The target is an eL8/eL30/eS12/Gadd45 ribosomal protein domain-containing protein from Nitrososphaerota. The antibody Fv studied here is modelled against a site made of a short strand, its adjoining loop and the flanking helices. All structures and binding effects described are computed, and none has been measured.

Target sequence: MAKLLEKTLKDAIKENNHVIGTKQVMSSIKSSKLVIISKSIPSSTIQQIEDNTKKENIPLLHFEGTSIMLGKLCGLQFRVSTISLKSLSNTNIQAILKESETK

Starting Fv: VH: QVQLVQSGAEVKKPGSSVKVSCKASGGTFTNFDLHWVRQAPGQGLEWIGRISGYSGRINYNQKFKGRATITADKSTSTAYMELSSLRSEDTAVYYCARELIFLPGSLDYWGQGTLVTVSS VL: QIQLTQSPSSLSASVGDRVTITCSASSSVSTSYWYQQKPGKAPKAWIYYTDLLQSGVPSRFSGSGSGTDYTLTISSLQPEDFATYYCQQLSGLLMTFGGGTKVEIK

Predicted complex (target, then binder):
Amino acid sequence: MAKLLEKTLKDAIKENNHVIGTKQVMSSIKSSKLVIISKSIPSSTIQQIEDNTKKENIPLLHFEGTSIMLGKLCGLQFRVSTISLKSLSNTNIQAILKESETK
Amino acid sequence: QVQLVQSGAEVKKPGSSVKVSCKASGGTFTNFDLHWVRQAPGQGLEWIGRISGYSGRINYNQKFKGRATITADKSTSTAYMELSSLRSEDTAVYYCARELIFLPGSLDYWGQGTLVTVSS
Amino acid sequence: QIQLTQSPSSLSASVGDRVTITCSASSSVSTSYWYQQKPGKAPKAWIYYTDLLQSGVPSRFSGSGSGTDYTLTISSLQPEDFATYYCQQLSGLLMTFGGGTKVEIK
């Protein structure tokens, strides 16, 4: 169950502390605190995101669902393939990581 | 709990090759990169390279390009590092280490190390 | 390639002393990482993101720094702190370690 991730995503969207879309996320990567990608992304795009997040020391989370499922988790009416969160504490990032490891 | 278990110690002659394995358990292999780091006797840590468990993307330290080959088998959660054209200077403990891709830069778990001795 | 210079290469101090280890990078980096290694053992992750302690690391350890200069500090040295400490950086897609600082207890 991704209760903490869901709350974090919905709060970020309410507060407009997010960026959706692969191009938009990569062009603003330096302001990102966490990048989340769905399984629906082509492998060459995944490698580009991995390189860009690693170069900037940005945590990357591979969401274990489709872009439809990630969109629903965000409380949105459309698919989300890539989303970044612009404001998130290291403590909260660690908590999300722990949640993802226990599934 | 995460564990990285490496293959056993090896004694090799100059000019030969060695292949060290690293089996990961207790975590999701596709959520981390596997790194290879070596330490010669009495010396510091030297990064060899990494492989992404998710994408299979590989990066090498320039020093080892042409001699080191890093691979992984997702189905067995096992990474491998092969070093060819061995010299006495390659005598070292070889470690594998985990980097969570959502905590870039930190090697949070290390294997027990594999001693490779190169002598005539 | 970033070069990392650790200072000092070794030191000897008494229990209770304040110990500071420095790591200087040849160009600016966004953060730093530290490892503790005891003889015959694999390194352990100790400090990440400059100042965050790994789980189980005593609070007498701290990290700081920015730009090219980073430090690890032990506020009151204990006998179990005898070890070698390595700084580490990620520059682009490449990882580099400092030369290490051996800490000996008098």

Numbering is sequential along each chain. Antibody residues are marked HC (heavy chain) or LC (light chain), and unmarked residues belong to the target.

Round 1 tests HC Arg57Gly/LC Gly92His. In CDR-H2, HC Arg57 lies against Gln47 and forms a salt bridge with Asp51, while LC Gly92 in CDR-L3 grazes Lys54 and Lys55. With this pair, the modelled complex seems more loosely bound. No reliable pose emerges, though glycine's inability to reach Asp51 may contribute.

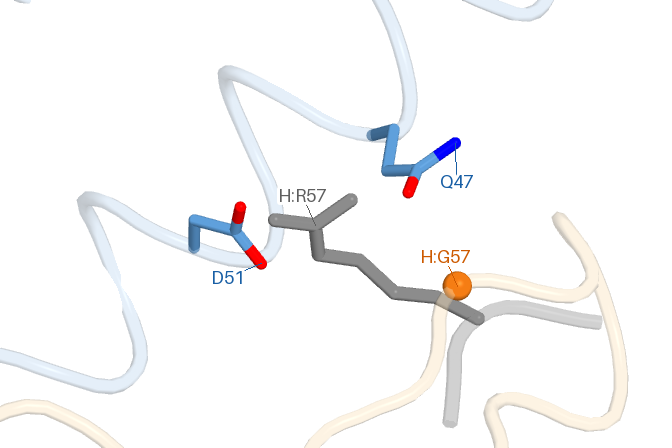
HC Arg57Gly beside target Gln47 and Asp51, with the old side chain gray, the new residue orange and the target blue. These views use one predicted model apiece and draw its polar contacts as dashes; only those that persist from model to model count as bonds in the text.

Round 2 tries LC Tyr48Arg/LC Leu93Pro. Framework residue LC Tyr48 brushes Gln94, and LC Leu93 in CDR-L3 rests on Asp51, Lys54 and Lys55. When you put these into the binder, predicted affinity falls sharply. The pose is uncertain, but proline may distort the loop and cover less of the target helix.

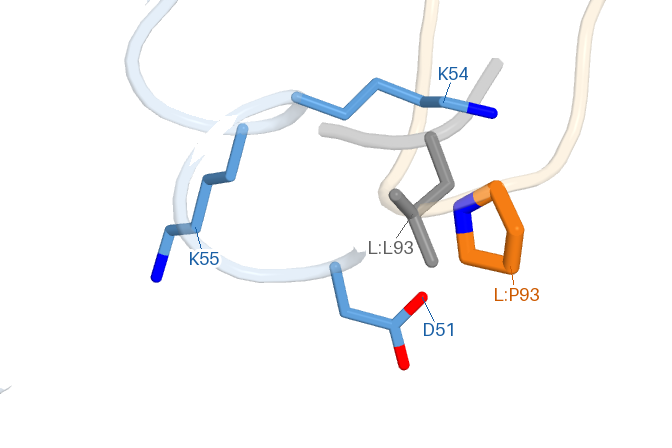
LC Leu93Pro with target Asp51, Lys54 and Lys55.

Round 3 introduces HC Ser55Gly/LC Ser30Gln. HC Ser55 in CDR-H2 touches Gln47 and hydrogen-bonds to Glu50, while LC Ser30 in CDR-L1 bonds to Asn57. Relative to the current lead, still the starting Fv, the variant is predicted to bind worse. Without a dependable pose, the loss of either hydroxyl is only a possible cause.

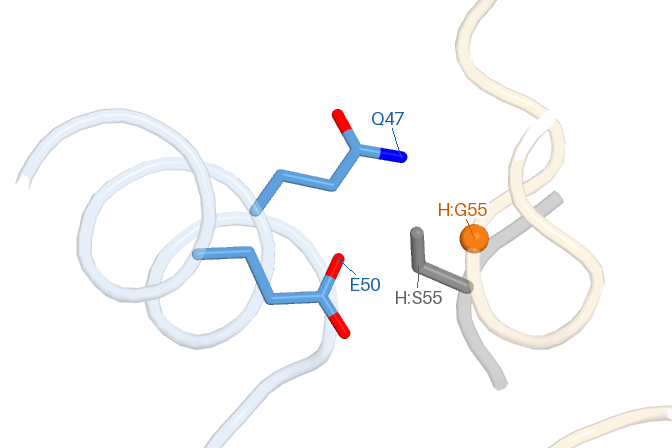
HC Ser55Gly with target Gln47 and Glu50.

Round 4, HC Arg57Tyr/LC Ser30Glu, replaces the arginine that meets Gln47 and Asp51 and the serine that bonds to Asn57. The computed verdict is strongly unfavorable. The antibody cannot be placed reliably, but removing a positive charge near Asp51 and adding a negative one in CDR-L1 could each be costly.

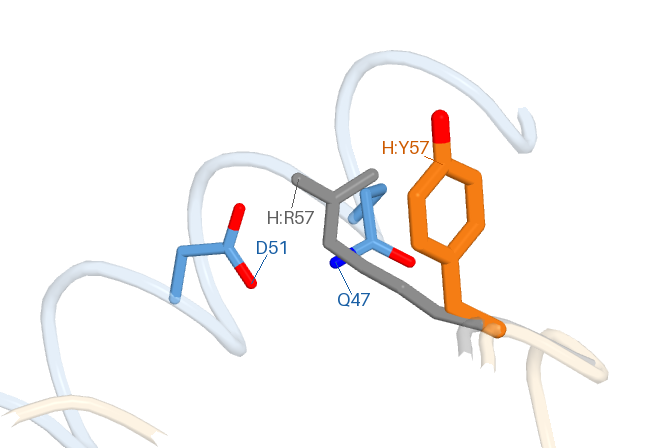
HC Arg57Tyr with target Gln47 and Asp51.

Round 5 brings HC Phe102Leu/LC Thr31Tyr. In CDR-H3, HC Phe102 contacts Leu60, Leu97 and Glu101 and shares a backbone hydrogen bond with Leu60. LC Thr31 in CDR-L1 skims Asn57. With these substitutions, the modelled complex seems far more tightly bound, and the variant becomes the current lead.

HC Leu102 loses the backbone bond but nestles among Leu60, Leu61, Ile93 and Leu97, while LC Tyr31 leans on Asn57. Elsewhere, HC Leu100 reaches Leu97, LC Tyr48 bonds to Gln94 and the LC Leu90 backbone bonds to Asn57, while HC Arg50 stops packing against Lys54 and LC Ser30 releases Asn57. Better nonpolar packing probably helps, though this round cannot divide the credit.

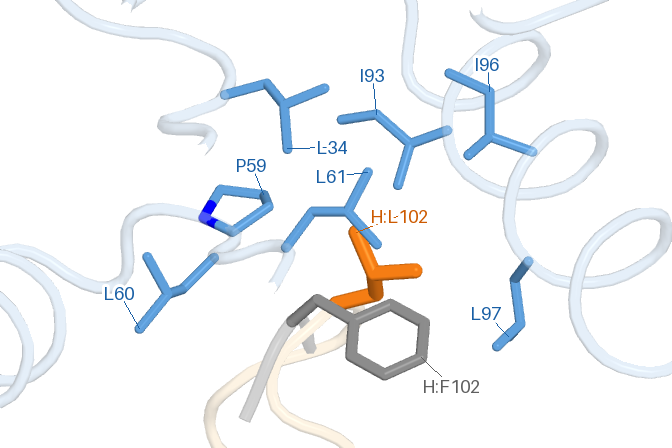
HC Phe102Leu among target Leu60, Leu61, Ile93 and Leu97.

Round 6 tests HC Ser106Asn/LC Met95Val, at CDR-H3 and CDR-L3 positions with no lasting target contact. When you put them in, predicted affinity rises, so both are carried forward. Neither new residue engages the target steadily. HC Arg50 regains its packing against Lys54, LC Leu90 loses its hold on Lys54 and Asn57, and LC Gly92 loses a backbone bond to Lys55. These contacts do not explain the gain.

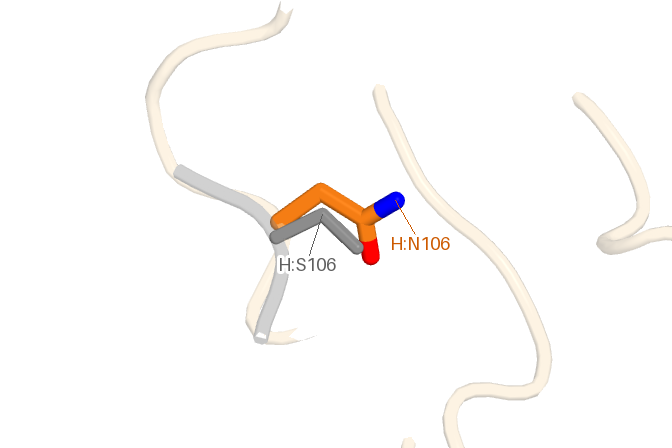
HC Ser106Asn, with no target residue near enough to draw.

Round 7 makes the reversion HC Leu102Phe, where leucine touches Leu60, Leu61, Ile93 and Leu97. Relative to the current lead, it is expected to bind far worse. Phenylalanine keeps the three target leucines but misses Ile93. Because this substitution stands alone, it suggests that the hydrophobic patch fits a compact, branched side chain better than a ring.

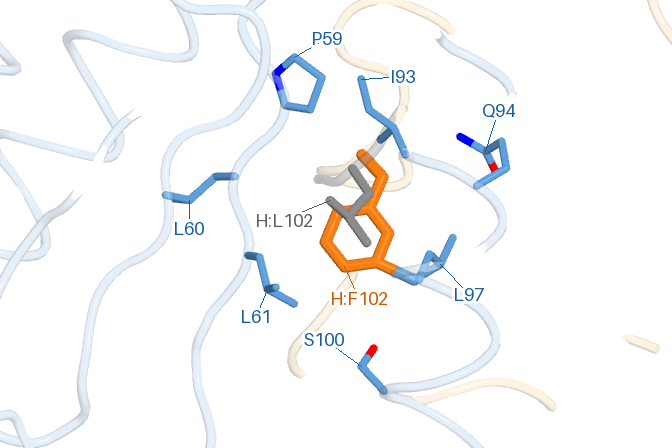
HC Leu102Phe among target Leu60, Leu61, Ile93 and Leu97.

Round 8 alters CDR-H2 with HC Arg50Tyr/HC Tyr54Gln. The arginine sits against Lys54 despite their like charges, and HC Tyr54 covers Ile46 and His62. The predicted verdict is strongly unfavorable. HC Tyr50 still meets Lys54, but the glutamine hardly reaches the target, and HC Ser52 and HC Ser55 lose their bonds to Glu50. These losses may outweigh both the relief of charge repulsion and the contacts gained elsewhere.

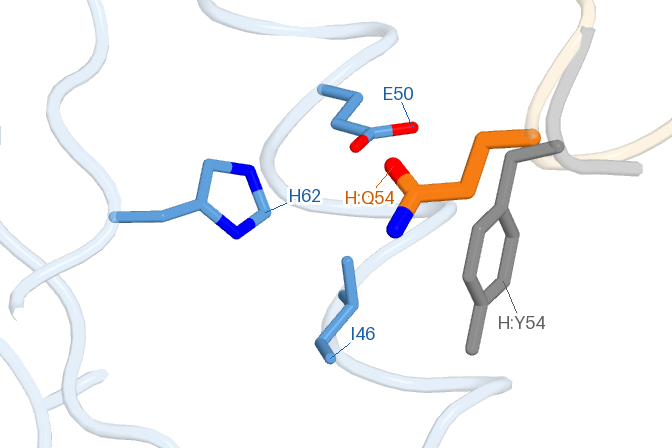
HC Tyr54Gln near target Ile46, Glu50 and His62, with the old binder overlaid on the new pose.

Round 9, HC Arg57Ala/HC Leu102Tyr, changes the partner of Gln47 and Asp51 together with the leucine in the hydrophobic patch. With both, the modelled complex seems much more loosely bound. Alanine keeps Gln47 but not Asp51. Tyrosine touches Pro59 and Leu97 and bonds to Glu101, leaving Leu60, Leu61 and Ile93. A ring may again fit poorly, although the alanine could share the blame.

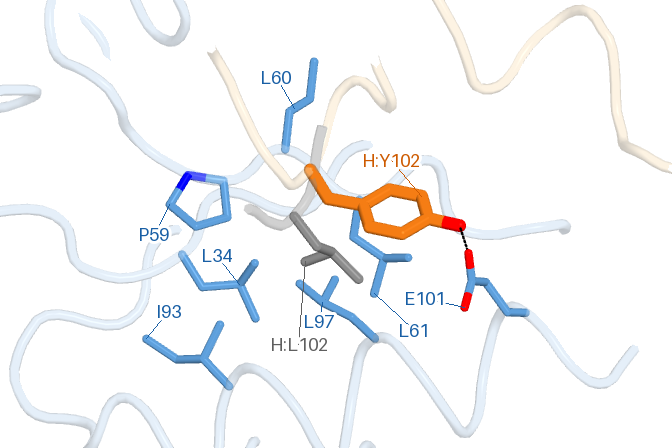
HC Leu102Tyr with target Pro59, Leu60, Leu61, Ile93, Leu97 and Glu101.

Round 10 tries HC Ile101His in CDR-H3. The isoleucine pairs its backbone with Leu60 and rests against Leu60 and His62. When you put histidine here, predicted affinity rises, and it joins the current lead. It keeps those contacts and adds a hydrogen bond to His62. A flat, partly polar ring may suit this strand edge, whether or not the new bond matters.

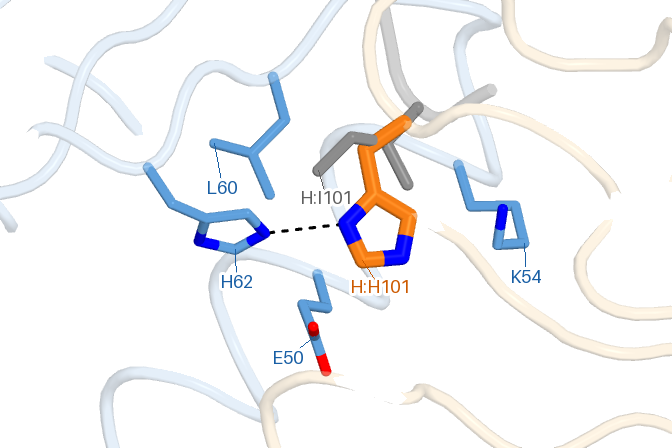
HC Ile101His with target Glu50, Lys54, Leu60 and His62.

Round 11, HC His101Tyr, replaces that histidine on Leu60 and His62. Relative to the current lead, predicted binding is about the same, so histidine stays. Tyrosine preserves the packing and backbone pairing without bonding to His62, which suggests that ring shape counts for more than that bond.

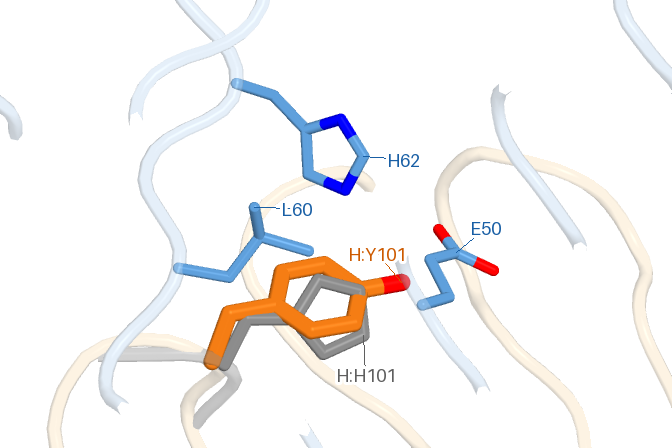
HC His101Tyr with target Glu50, Leu60 and His62.

Round 12 tests LC Gly92Val, where glycine lightly touches Lys54 and Lys55. The computed verdict is neutral, and glycine remains. Valine only grazes Lys55, so its added bulk probably buries little surface.

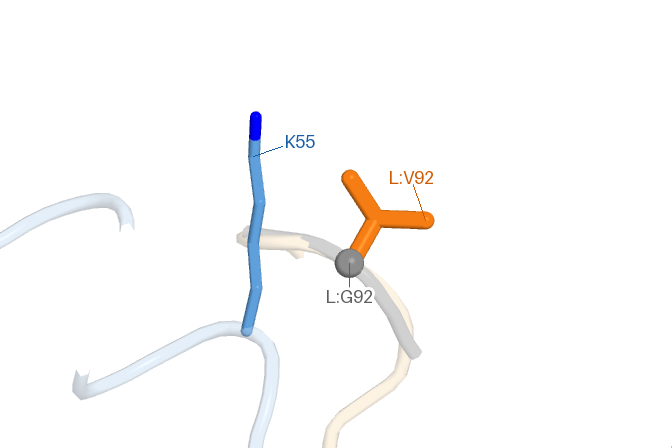
LC Gly92Val beside target Lys55.

Round 13 combines HC Thr30Ser/LC Leu90His. The CDR-H1 threonine skims His62 and Glu64, and the CDR-L3 leucine now just brushes Asn57. With this pair, the modelled complex seems about as tightly bound, and neither is kept. Serine stays marginal, while histidine meets Lys54 and bonds through its backbone to Asn57. HC Leu103 loses Gln94, perhaps offsetting those gains.

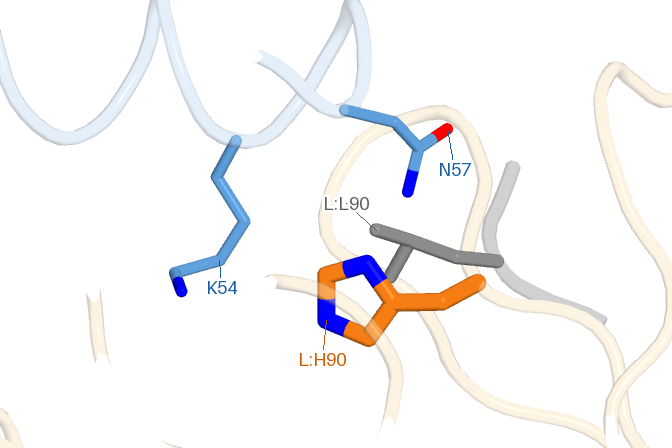
LC Leu90His with target Lys54 and Asn57.

Round 14 makes HC Leu103Ile, at a CDR-H3 position lying on Gln94 and Leu97. When you put isoleucine in, predicted affinity roughly holds, leaving the current lead unchanged. Only the Leu97 contact persists, so packing against Gln94 appears to add little.

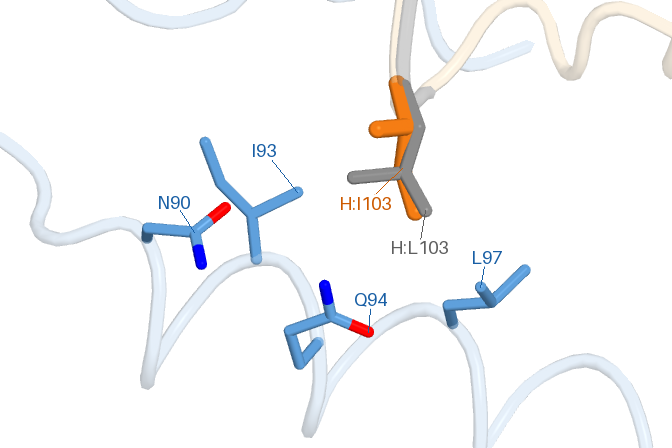
HC Leu103Ile with target Asn90, Ile93, Gln94 and Leu97.

Round 15 introduces HC Tyr54Asn/HC Arg57Glu, replacing the ring on Ile46 and His62 and the arginine at Gln47 and Asp51. Relative to the current lead, the variant is predicted to bind far worse. Asparagine keeps His62 and bonds to Glu50 but loses Ile46. The glutamate lies near Asp51, and HC Asp33 now approaches Glu50. Repulsion between acids and reduced packing are both plausible causes.

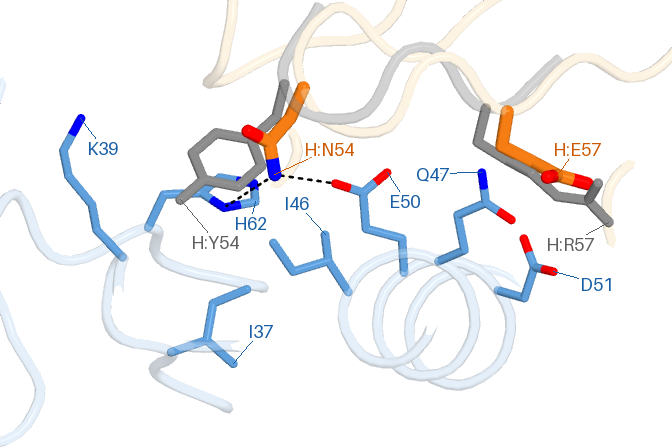
HC Tyr54Asn/HC Arg57Glu with target Ile46, Gln47, Glu50, Asp51 and His62.

Round 16 tests HC Gly56Ser/HC Arg57Asn. The glycine scarcely meets Gln47, while the arginine lies against it and pairs with Asp51. The predicted verdict is neutral, and the current lead stands. Serine remains peripheral, but asparagine touches Gln47 and hydrogen-bonds to its backbone and to Asp51. Uncharged hydrogen bonds can apparently stand in for the salt bridge.

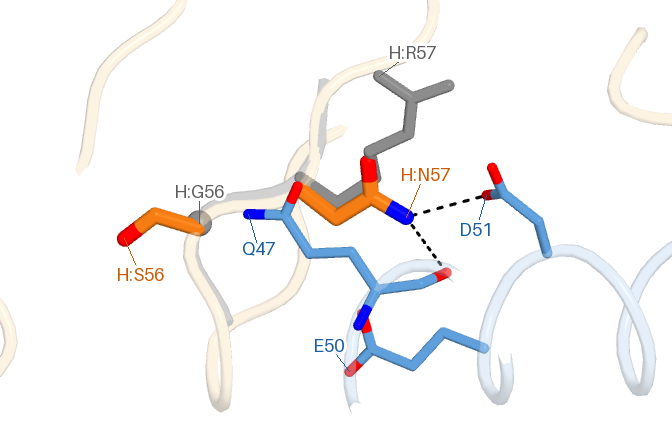
HC Gly56Ser/HC Arg57Asn with target Gln47, Glu50 and Asp51.

The best design overall is the round 10 variant, carrying HC Ile101His/HC Phe102Leu/HC Ser106Asn/LC Thr31Tyr/LC Met95Val. Its interface is modelled with confidence, and it is predicted to bind far better than the starting Fv.

Final Fv: VH: QVQLVQSGAEVKKPGSSVKVSCKASGGTFTNFDLHWVRQAPGQGLEWIGRISGYSGRINYNQKFKGRATITADKSTSTAYMELSSLRSEDTAVYYCARELHLLPGNLDYWGQGTLVTVSS VL: QIQLTQSPSSLSASVGDRVTITCSASSSVSYSYWYQQKPGKAPKAWIYYTDLLQSGVPSRFSGSGSGTDYTLTISSLQPEDFATYYCQQLSGLLVTFGGGTKVEIK

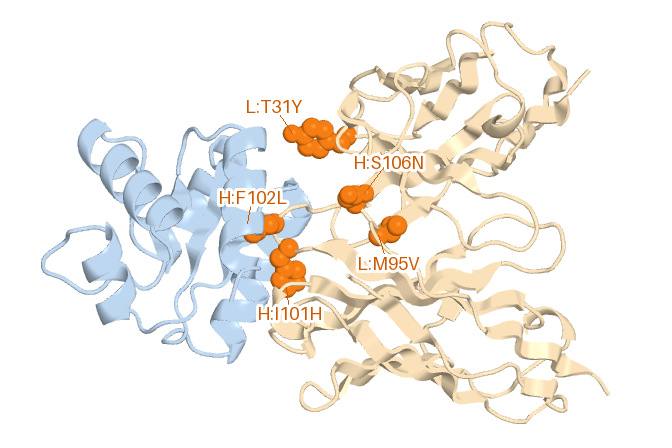
The whole final complex, with the target pale blue, the binder pale orange and side chains that differ from the start as orange spheres.

The predictions favor a CDR-H3 that pairs its backbone with Leu60 and places histidine or tyrosine at HC 101, against His62. They favor leucine at HC 102 in the patch formed by Leu60, Leu61 and Leu97, with leucine or isoleucine beside it at HC 103. HC Asp33 and HC Glu99 form salt bridges with Lys54, although neither is varied here.

In CDR-H2, the preferred designs keep tyrosine at HC 54, serines bonding to Glu50, and a hydrogen-bond donor for Asp51, arginine or asparagine, at HC 57. They also have LC Tyr31 and LC Tyr33 at Asn57, LC Tyr48 at Gln94 and LC Leu93 on the helix bearing Lys54. The evidence for those that are varied comes from paired substitutions, as does the unexplained benefit of HC Asn106 with LC Val95. The predictions argue most directly against an aromatic ring at HC 102, and more tentatively against small polar residues at HC 54, glycine at HC 55, proline at LC 93, and any residue at HC 57 that abandons or repels Asp51.